Recognition of Peptidase E by a Helical Minibinder

The surface that the binder covered on Peptidase E from Bacteroidota was made mostly of beta strands and their connecting loops, with aliphatic and aromatic side chains lying among charged ones, many of them glutamates. The binder was a helical protein of 75 residues. Every structure and binding outcome described here came from prediction, and nothing was measured.

Target sequence: MAGILYKWFLGAVICLFFSGAAMHPIYVSVAEVEYNSKAKTLEVSCKLFTDDFEKALRAEYKTNVDLINPPNRAAMDKLVNDYVQKHFSITVNGRQVALKYLGFEEIEEGIYSYFEASNVQQPTTVHFYNNLLYAHHEQQMGLMHVKVNGHSKSTKLNNPETRATVSF

Starting binder sequence: SKKTEDFMRLPGNPNLAEELGGRNKGKSPELQRRIMMAEIAVEFAFVELDEMPESVAAPLRPIVERLEEIVDGLS

Predicted structure:
């Protein structure tokens, strides 16, 4: 009975976000970070709305941008990597990690860009710098979700906040 | 997420790249938008859970984790 009530509560909260007639445009990025303890790596993705990201890249780099069907994928990879590296970084246990860009893909009107950091010791603190899309939307939010050894923690930044820390 | 795990296996695997390139196949733009909004709503729910006292969050967390799994499977 209590579990049924909690399911309806979460369903009601989610439905409020999708109420189309009253719904405000959502300006959100999502970063997911997972520690692989066997490989000693951080596995990182950043999700940005496709149209927001294309507009931001066109504005910052003054060039043609097509992240859905790019005629020159290597050129788009360079822009995606450069943009994310300038606006997003991770510090683990007081040391900034080197994010190695792996690529991007377009899924469900979002661009997922993927990174990996190697030689990362088990995280006890994870500090984020994140101002993704802040120059383009005053209402921009950044959500960060971190998984370490089966434990997860999430945090949020509202423009102009740029720094957050989670601890394990 | 499943998307991140699948992508991490891509280097040197063209068959997996073909599978990932087909993810949007057969979905309308409206359905794709609804799925992405559901993914975002799940992440907002996690933020709220981590701000609650653990006694309140503990019974909810498995439900949100299950919802995350289901929504990830839609793409």
């Amino acid at each position: 009975m209590a579990g049924i009530l909690y399911k309806w509560f979460l369903g009601a909260v989610i439905c409020l976000f999708f109420s189309g007639a009253a719904m405000h445009p959502i300006y959100v990025s999502v970063a997911e970070v997972e520690y692989n303890s066997k490989a000693k790596t951080l596995e990182v993705s950043c999700k940005l709305f496709t149209d927001d990201f294309e507009k931001a890249l066109r504005a910052e780099y003054k060039t043609n941008v097509d992240l859905i069907n790019p005629p020159n994928r290597a050129a788009m990879d360079k822009l995606v990597n450069d943009y994310v590296q300038k606006h997003f970084s991770i510090t683990v246990n007081g040391r900034q990690v080197a994010l190695k860009y792996l690529g991007f893909e377009e899924i469900e009107e979002g661009i997922y860009s993927y990174f990996e950091a190697s030689n990362v010791q088990q995280p006890t603190t994870v500090h984020f710098y994140n101002n993704l899309l802040y120059a383009h939307h005053e209402q921009q939010m950044g959500l960060m979700h971190v998984k370490v050894n089966g434990h997860s923690k999430s945090t949020k930044l509202n423009n102009p906040e740029t720094r957050a820390t989670v601890s394990f | 997420s499943k998307k991140t795990e699948d992508f991490m296996r891509l280097p040197g695997n063209p068959n997996l790249a073909e599978e990932l390139g087909g993810r949007n196949k057969g979905k309308s733009p409206e359905l794709q938008r609804r799925i992405m909004m559901a993914e975002i709503a799940v992440e907002f729910a996690f933020v709220e859970l981590d701000e609650m006292p653990e006694s309140v969050a503990a019974p909810l967390r498995p439900i949100v984790e299950r919802l995350e799994e289901i929504v990830d499977g839609l793409s």

The binder's first helix lay against target residues including Leu102, Tyr112 and Tyr114. Its third helix ran from the target's Glu108 loop across Phe49, Val28 and His145 to Ser154. Each design was made from the current lead and compared with it, with the starting sequence as the first lead.

F7H, in the first helix, was expected to hurt binding. The binder's Phe7 had rested on target Leu102, Gly103 and Tyr114, and with histidine there the complex could not be modelled with confidence. Histidine keeps a ring but is smaller and more polar, which probably suited this largely nonpolar patch less well.

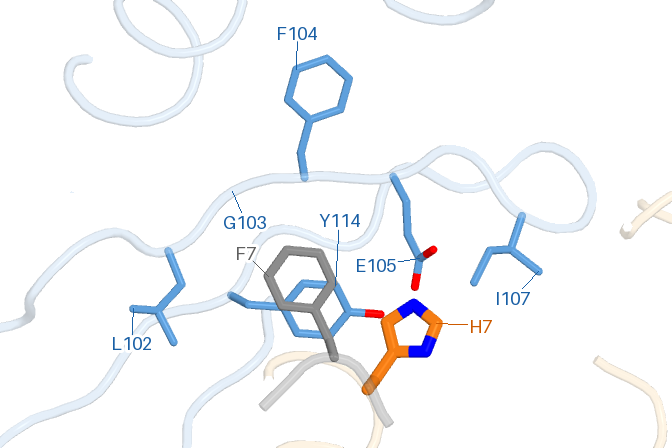
F7H is laid onto the earlier design's pose near target Leu102, Gly103 and Tyr114, with the old side chain gray, the new one orange and target residues blue. Here and below, any dashes link polar atoms that lie close in one sampled model; a bond that most other predictions lack is treated as absent in the text.

M36A, in the third helix, left predicted binding about the same and was not kept. Methionine had reached target Lys47, Phe49, Glu108, Glu109 and Gly110, whereas alanine touched only Glu108. Elsewhere, the binder's Arg33 settled against target Glu109, and its Asn24 stopped packing against Ile107. For all its reach, the methionine appeared to be dispensable.

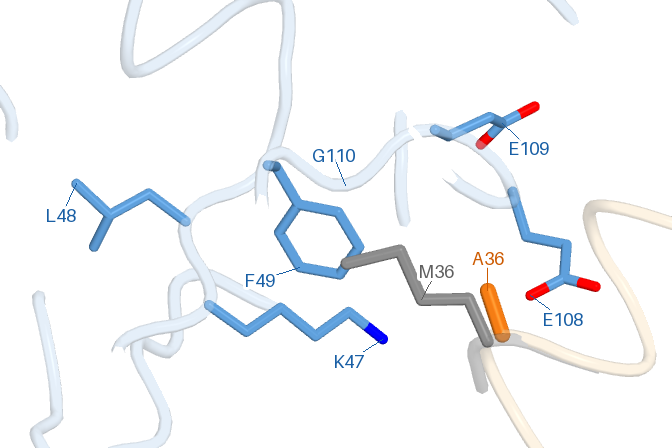
M36A is shown with target Lys47, Phe49, Glu108, Glu109 and Gly110.

The F7R design was expected to be a weaker binder. No reliable placement emerged to compare with phenylalanine's seat on target Leu102, Gly103 and Tyr114. Since both a long charged side chain and a small polar ring had fared worse, the site seemed to prefer a hydrophobic ring, and Phe7 stayed.

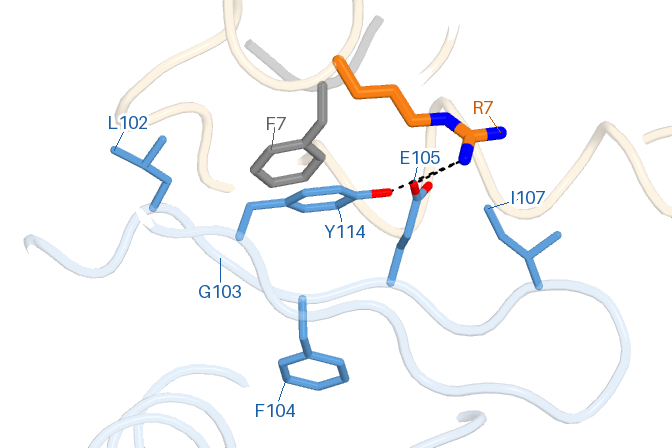
F7R is shown beside target Leu102, Gly103, Glu105 and Tyr114.

F46D, in the third helix, was expected to hurt badly. The binder's Phe46 had leaned on target His145, and the aspartate variant had no trustworthy bound arrangement. Putting a short, charged side chain in place of a large nonpolar one may have imposed a cost in shedding water or unsettled the binder's own helices.

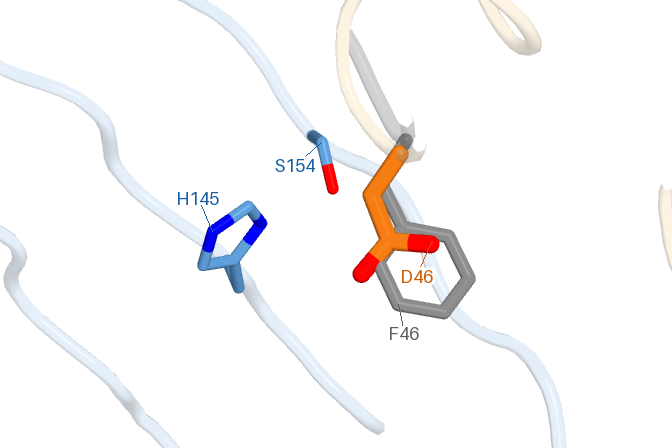
F46D is shown with target His145 and Ser154.

With I40Q, the design was expected to be a much weaker binder. Ile40, in the middle of the binder's third helix, had nestled against target Val28 and Phe49, and after the change the binding mode was uncertain. A glutamine amide needs hydrogen-bond partners, which these hydrocarbon side chains presumably could not supply.

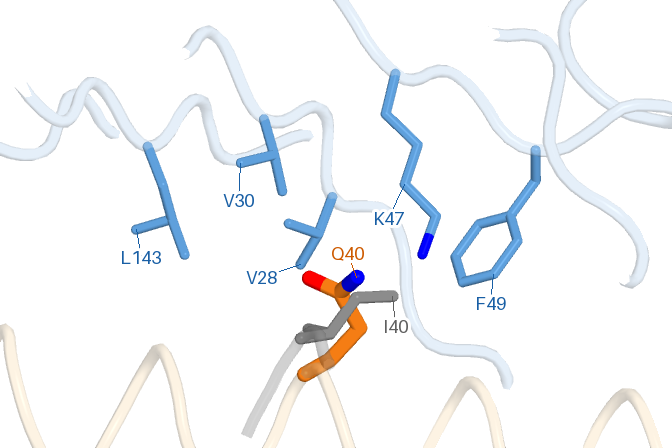
I40Q is shown among target Val28, Val30, Lys47, Phe49 and Leu143.

E43Q was expected neither to help nor to hurt, and the current lead stood. Glutamine preserved the binder glutamate's packing against target Val30 and His145 while removing a negative charge near target Glu32. The binder's Asn24 also lost a hydrogen bond to the backbone of target Glu106. Relieving the apparent repulsion brought no net benefit.

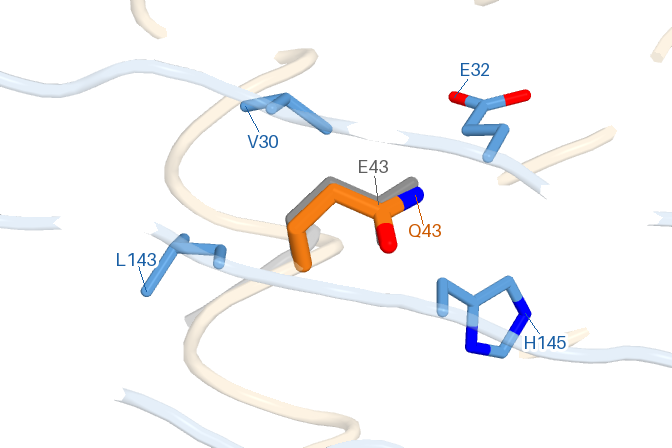
E43Q is shown with target Val30, Glu32, Leu143 and His145.

I63T/E68D, in the fourth helix, made little difference to expected binding and was set aside. Binder position 63 had no lasting contact with the target either way. Shortening Glu68 removed both its salt bridge to target Lys147 and its proximity to Glu32, effects that may have cancelled. The binder's Phe46 also left target His145, suggesting that this contact alone did not explain the cost of F46D.

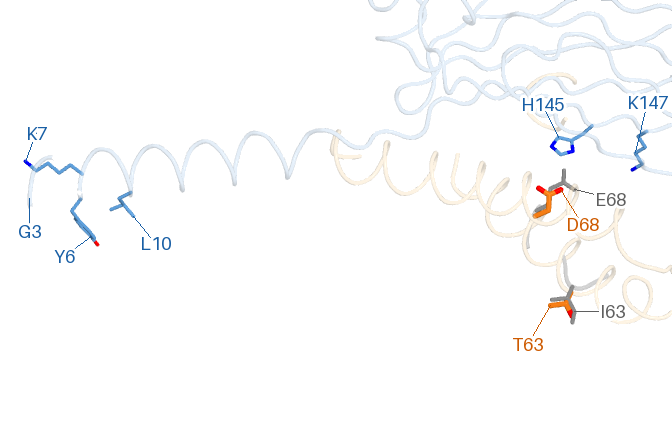
I63T/E68D is shown with target Tyr6, Lys7, Leu10, His145 and Lys147.

L60M, also in the fourth helix, was expected to help, and this design became the current lead. Leucine had made no persistent contact, but methionine reached Tyr6 and Phe9 near the target's amino terminus. Its longer, flexible side chain and polarizable sulfur suit aromatic rings, so this added patch was the likely source of the gain. The bond from binder Asn24 to the backbone of target Glu106 was lost.

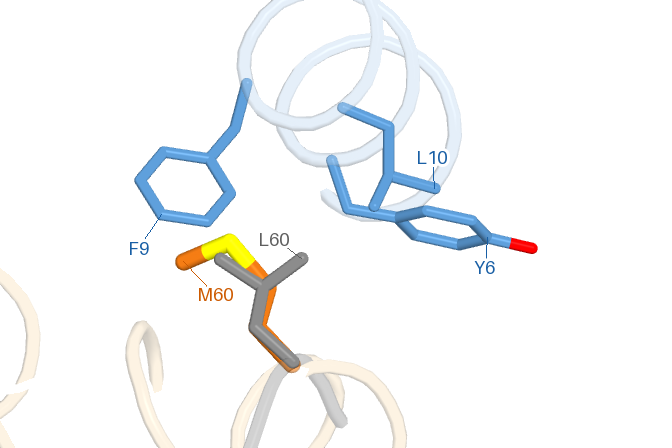
L60M is shown with target Tyr6, Phe9 and Leu10.

On that background, E39D in the third helix was expected to give a weaker binder. Aspartate kept the salt bridge to target Lys47 and escaped the like charge of Glu108, but gave up the hydrogen bond to Tyr112. The binder's Met36, Ile40 and Phe46 lost packing against target Glu109, Phe49 and His145, respectively, while its Arg33 and Asp50 gained packing against Glu109 and Ser154. The losses apparently weighed more, and Glu39 was retained.

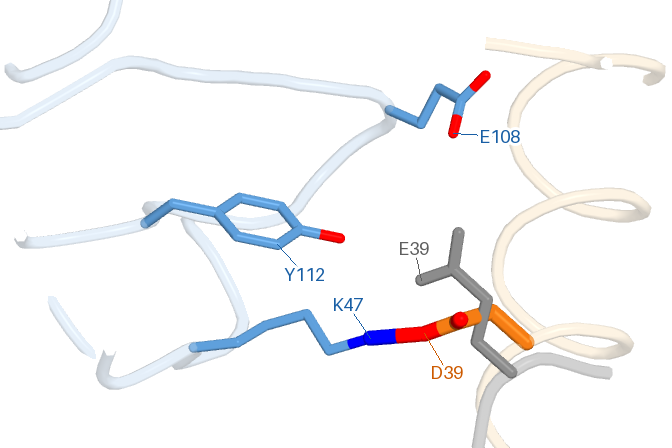
E39D is shown with target Lys47, Glu108 and Tyr112.

The T4R/E43D design was expected to be a stronger binder, and both changes joined L60M in the current lead. The binder's Thr4 had hydrogen-bonded to target Ser45 and touched Tyr114. Arginine kept the Tyr114 contact, formed salt bridges with the target's Glu43 and Glu116, and bonded to the backbone of Phe115. The binder's new Asp43 stayed against target Val30 and His145, still near Glu32, and added a salt bridge to Lys47.

Around them, binder Phe7 and Phe44 picked up target Glu105 and Val28, respectively. Binder Ser1 and Met8 lost contacts with target Glu32 and Glu43, and binder Glu5 no longer sat near the like charge of target Glu34. Better charge pairing plausibly explained the gain, but neither change was tried alone, so the credit could not be divided.

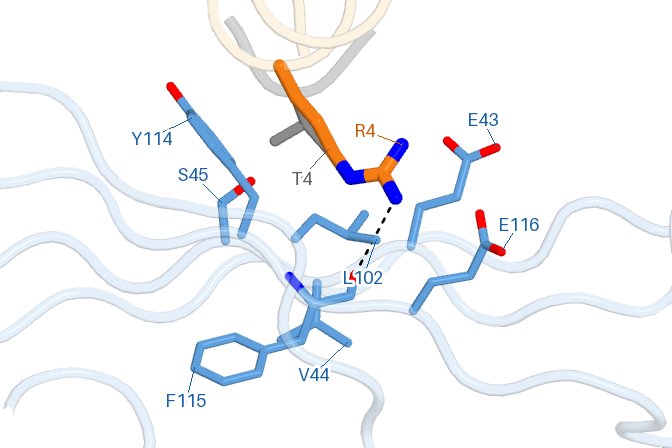
T4R is shown with target Glu43, Ser45, Tyr114, Phe115 and Glu116.

K3R, in the first helix, was expected to hurt and was dropped. Arginine lay against target Ile107 and Tyr112 just as lysine had, but the neighbouring binder Arg4 lost its bond to the backbone of target Phe115. Binder Ser75 traded its hydrogen bond to target Glu108 for simple contact, and binder Met37 met target Phe49. The bulkier guanidinium group may have disturbed its neighbour despite conserving the charge.

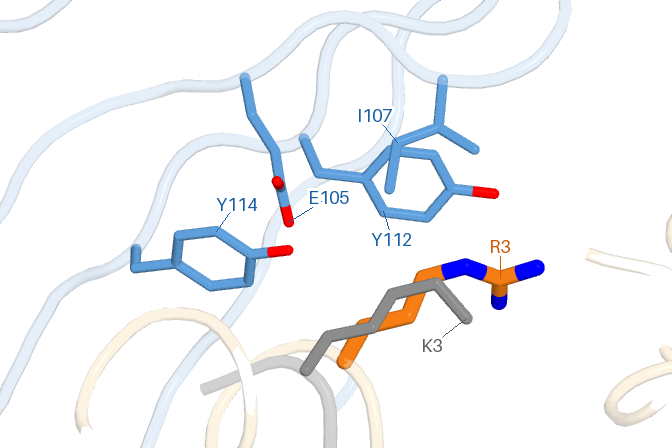
K3R is shown beside target Glu105, Ile107, Tyr112 and Tyr114.

R33H, early in the third helix, was expected to make a stronger binder and was carried forward. Arginine had formed a salt bridge with target Glu109, whereas histidine hydrogen-bonded to that residue and fitted against both it and Met23. Binder Met36 and Met37 gained packing with target Glu109 and Phe49, while binder Asn24 lost its bond to target Glu106 and binder Phe44 left target Val28. A compact ring offering both packing and a polar bond may have served better than a flexible ion pair.

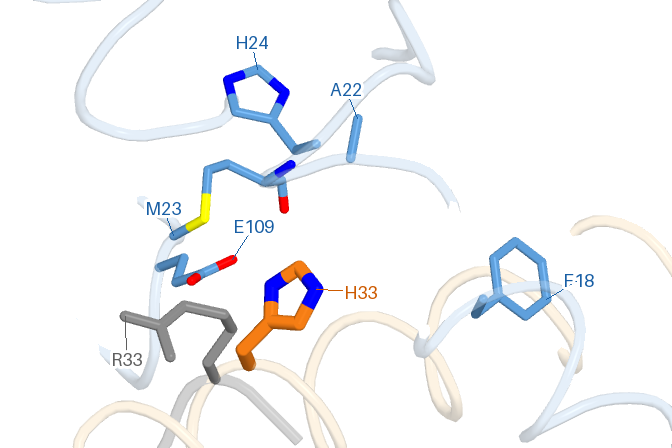
R33H is shown with target Phe18, Ala22, Met23, His24 and Glu109.

E39D, repeated in the new lead, left expected binding essentially unchanged and was not adopted. Again aspartate held target Lys47, withdrew from Glu108 and lost the bond to Tyr112. This time the surrounding packing survived, and binder Phe44 regained target Val28. The earlier penalty therefore seemed to depend on the rest of the interface more than on that hydrogen bond.

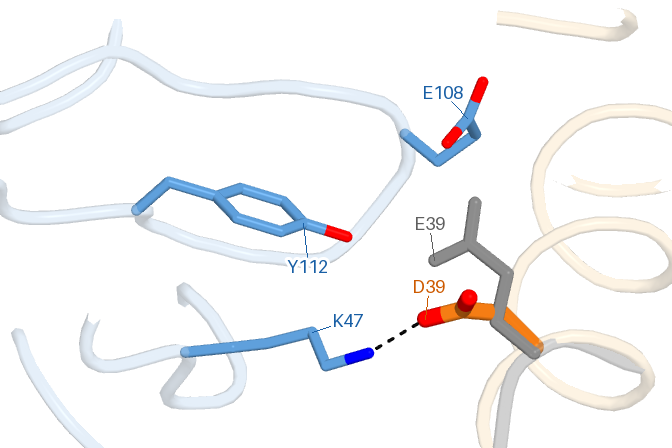
E39D is shown beside target Lys47, Glu108 and Tyr112.

A17E, in the second helix, was expected to have no appreciable effect. Neither alanine nor glutamate engaged the target in a sustained way, so the added charge probably faced solvent. The current lead was retained.

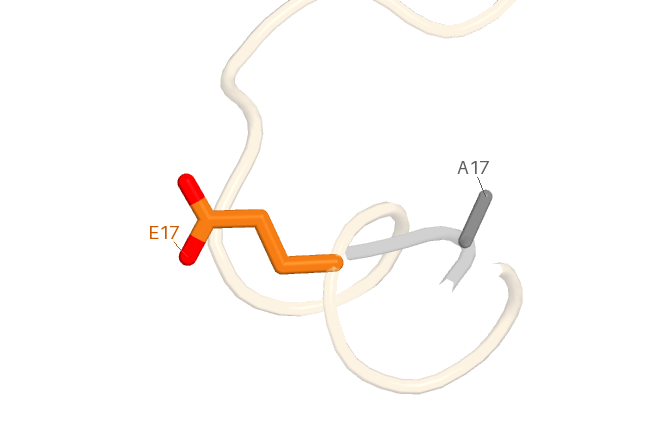
A17E is shown with no target residue close enough to be drawn.

The S1E/E18D design was expected to be a far weaker binder. The binder's Ser1 had only grazed target Glu32, Glu34 and Ser45, and its Glu18 had brushed target Arg73; neither replacement held a contact. Binder Lys3 lost target Tyr112, and binder Arg4 lost target Tyr114 and the Phe115 backbone, although binder Val47 gained target Lys156. A new carboxylate near the target's glutamates might have displaced the first helix, but the effects of the two changes could not be separated.

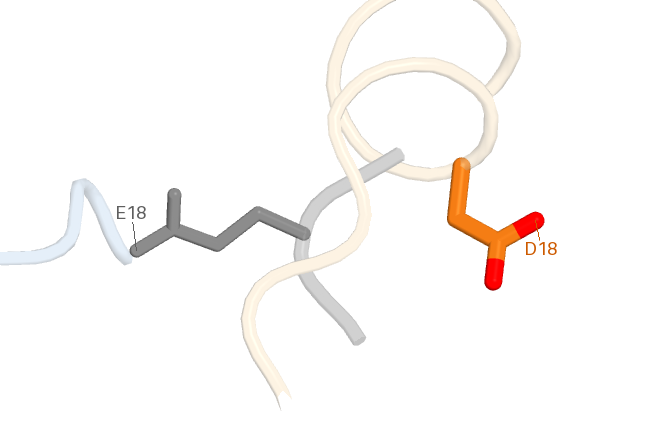
E18D is shown with the old binder laid onto the new pose and no target residue near enough to be drawn.

With D50S, in the third helix, the binder was expected to be neither stronger nor weaker, and aspartate stayed. Serine maintained the hydrogen bond to the backbone of target Ser154, while its packing shifted from Lys153 to Ser154. A negative charge seemed unnecessary here.

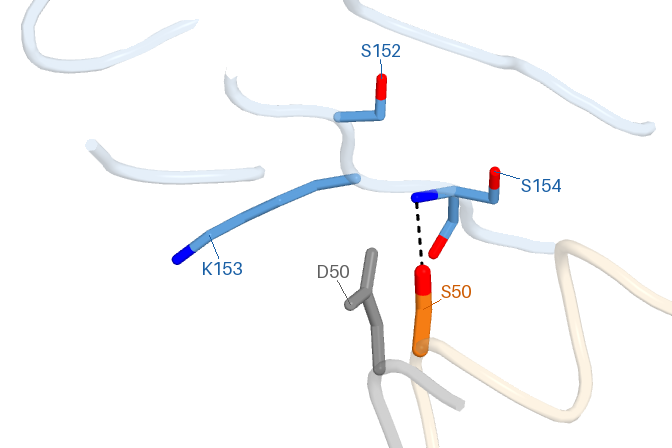
D50S is shown with target Ser152, Lys153 and Ser154.

The best design overall carried T4R/R33H/E43D/L60M. It was expected to be a much stronger binder than the starting sequence, and its interface was predicted with confidence.

Final binder sequence: SKKREDFMRLPGNPNLAEELGGRNKGKSPELQHRIMMAEIAVDFAFVELDEMPESVAAPMRPIVERLEEIVDGLS

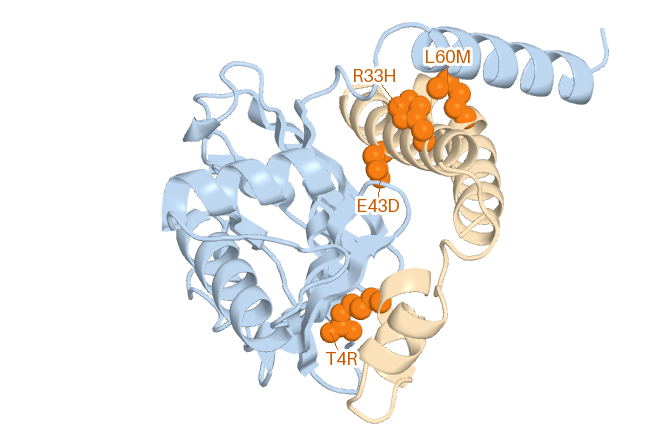
The whole final complex is shown with the target pale blue, the binder pale orange and the side chains of T4R/R33H/E43D/L60M as orange spheres.

Taken together, the predictions favored hydrophobic side chains at the heart of the interface: binder Phe7 against target Leu102 and Tyr114, and binder Ile40 against target Val28. They also favored keeping the binder's Phe46, although it had no steady target contact in the final design and its role remained unexplained. Further gains came with methionine at binder position 60, which reached target Tyr6 and Phe9 when introduced, though not steadily in the final complex, and with histidine at 33, against target Met23 and Glu109. Binder Arg4 and Asp43 were favored as a pair, the former facing target Glu43 and Glu116 and the latter target Lys47.

Lysine was preferred to arginine at binder position 3, and glutamate was the safer acid at 39, while positions 17, 36 and 50, and 63 and 68 together, tolerated the replacements tried. The changes to avoid, by these predictions, were polar or charged substitutes at binder positions 7, 40 and 46, and the combination S1E/E18D.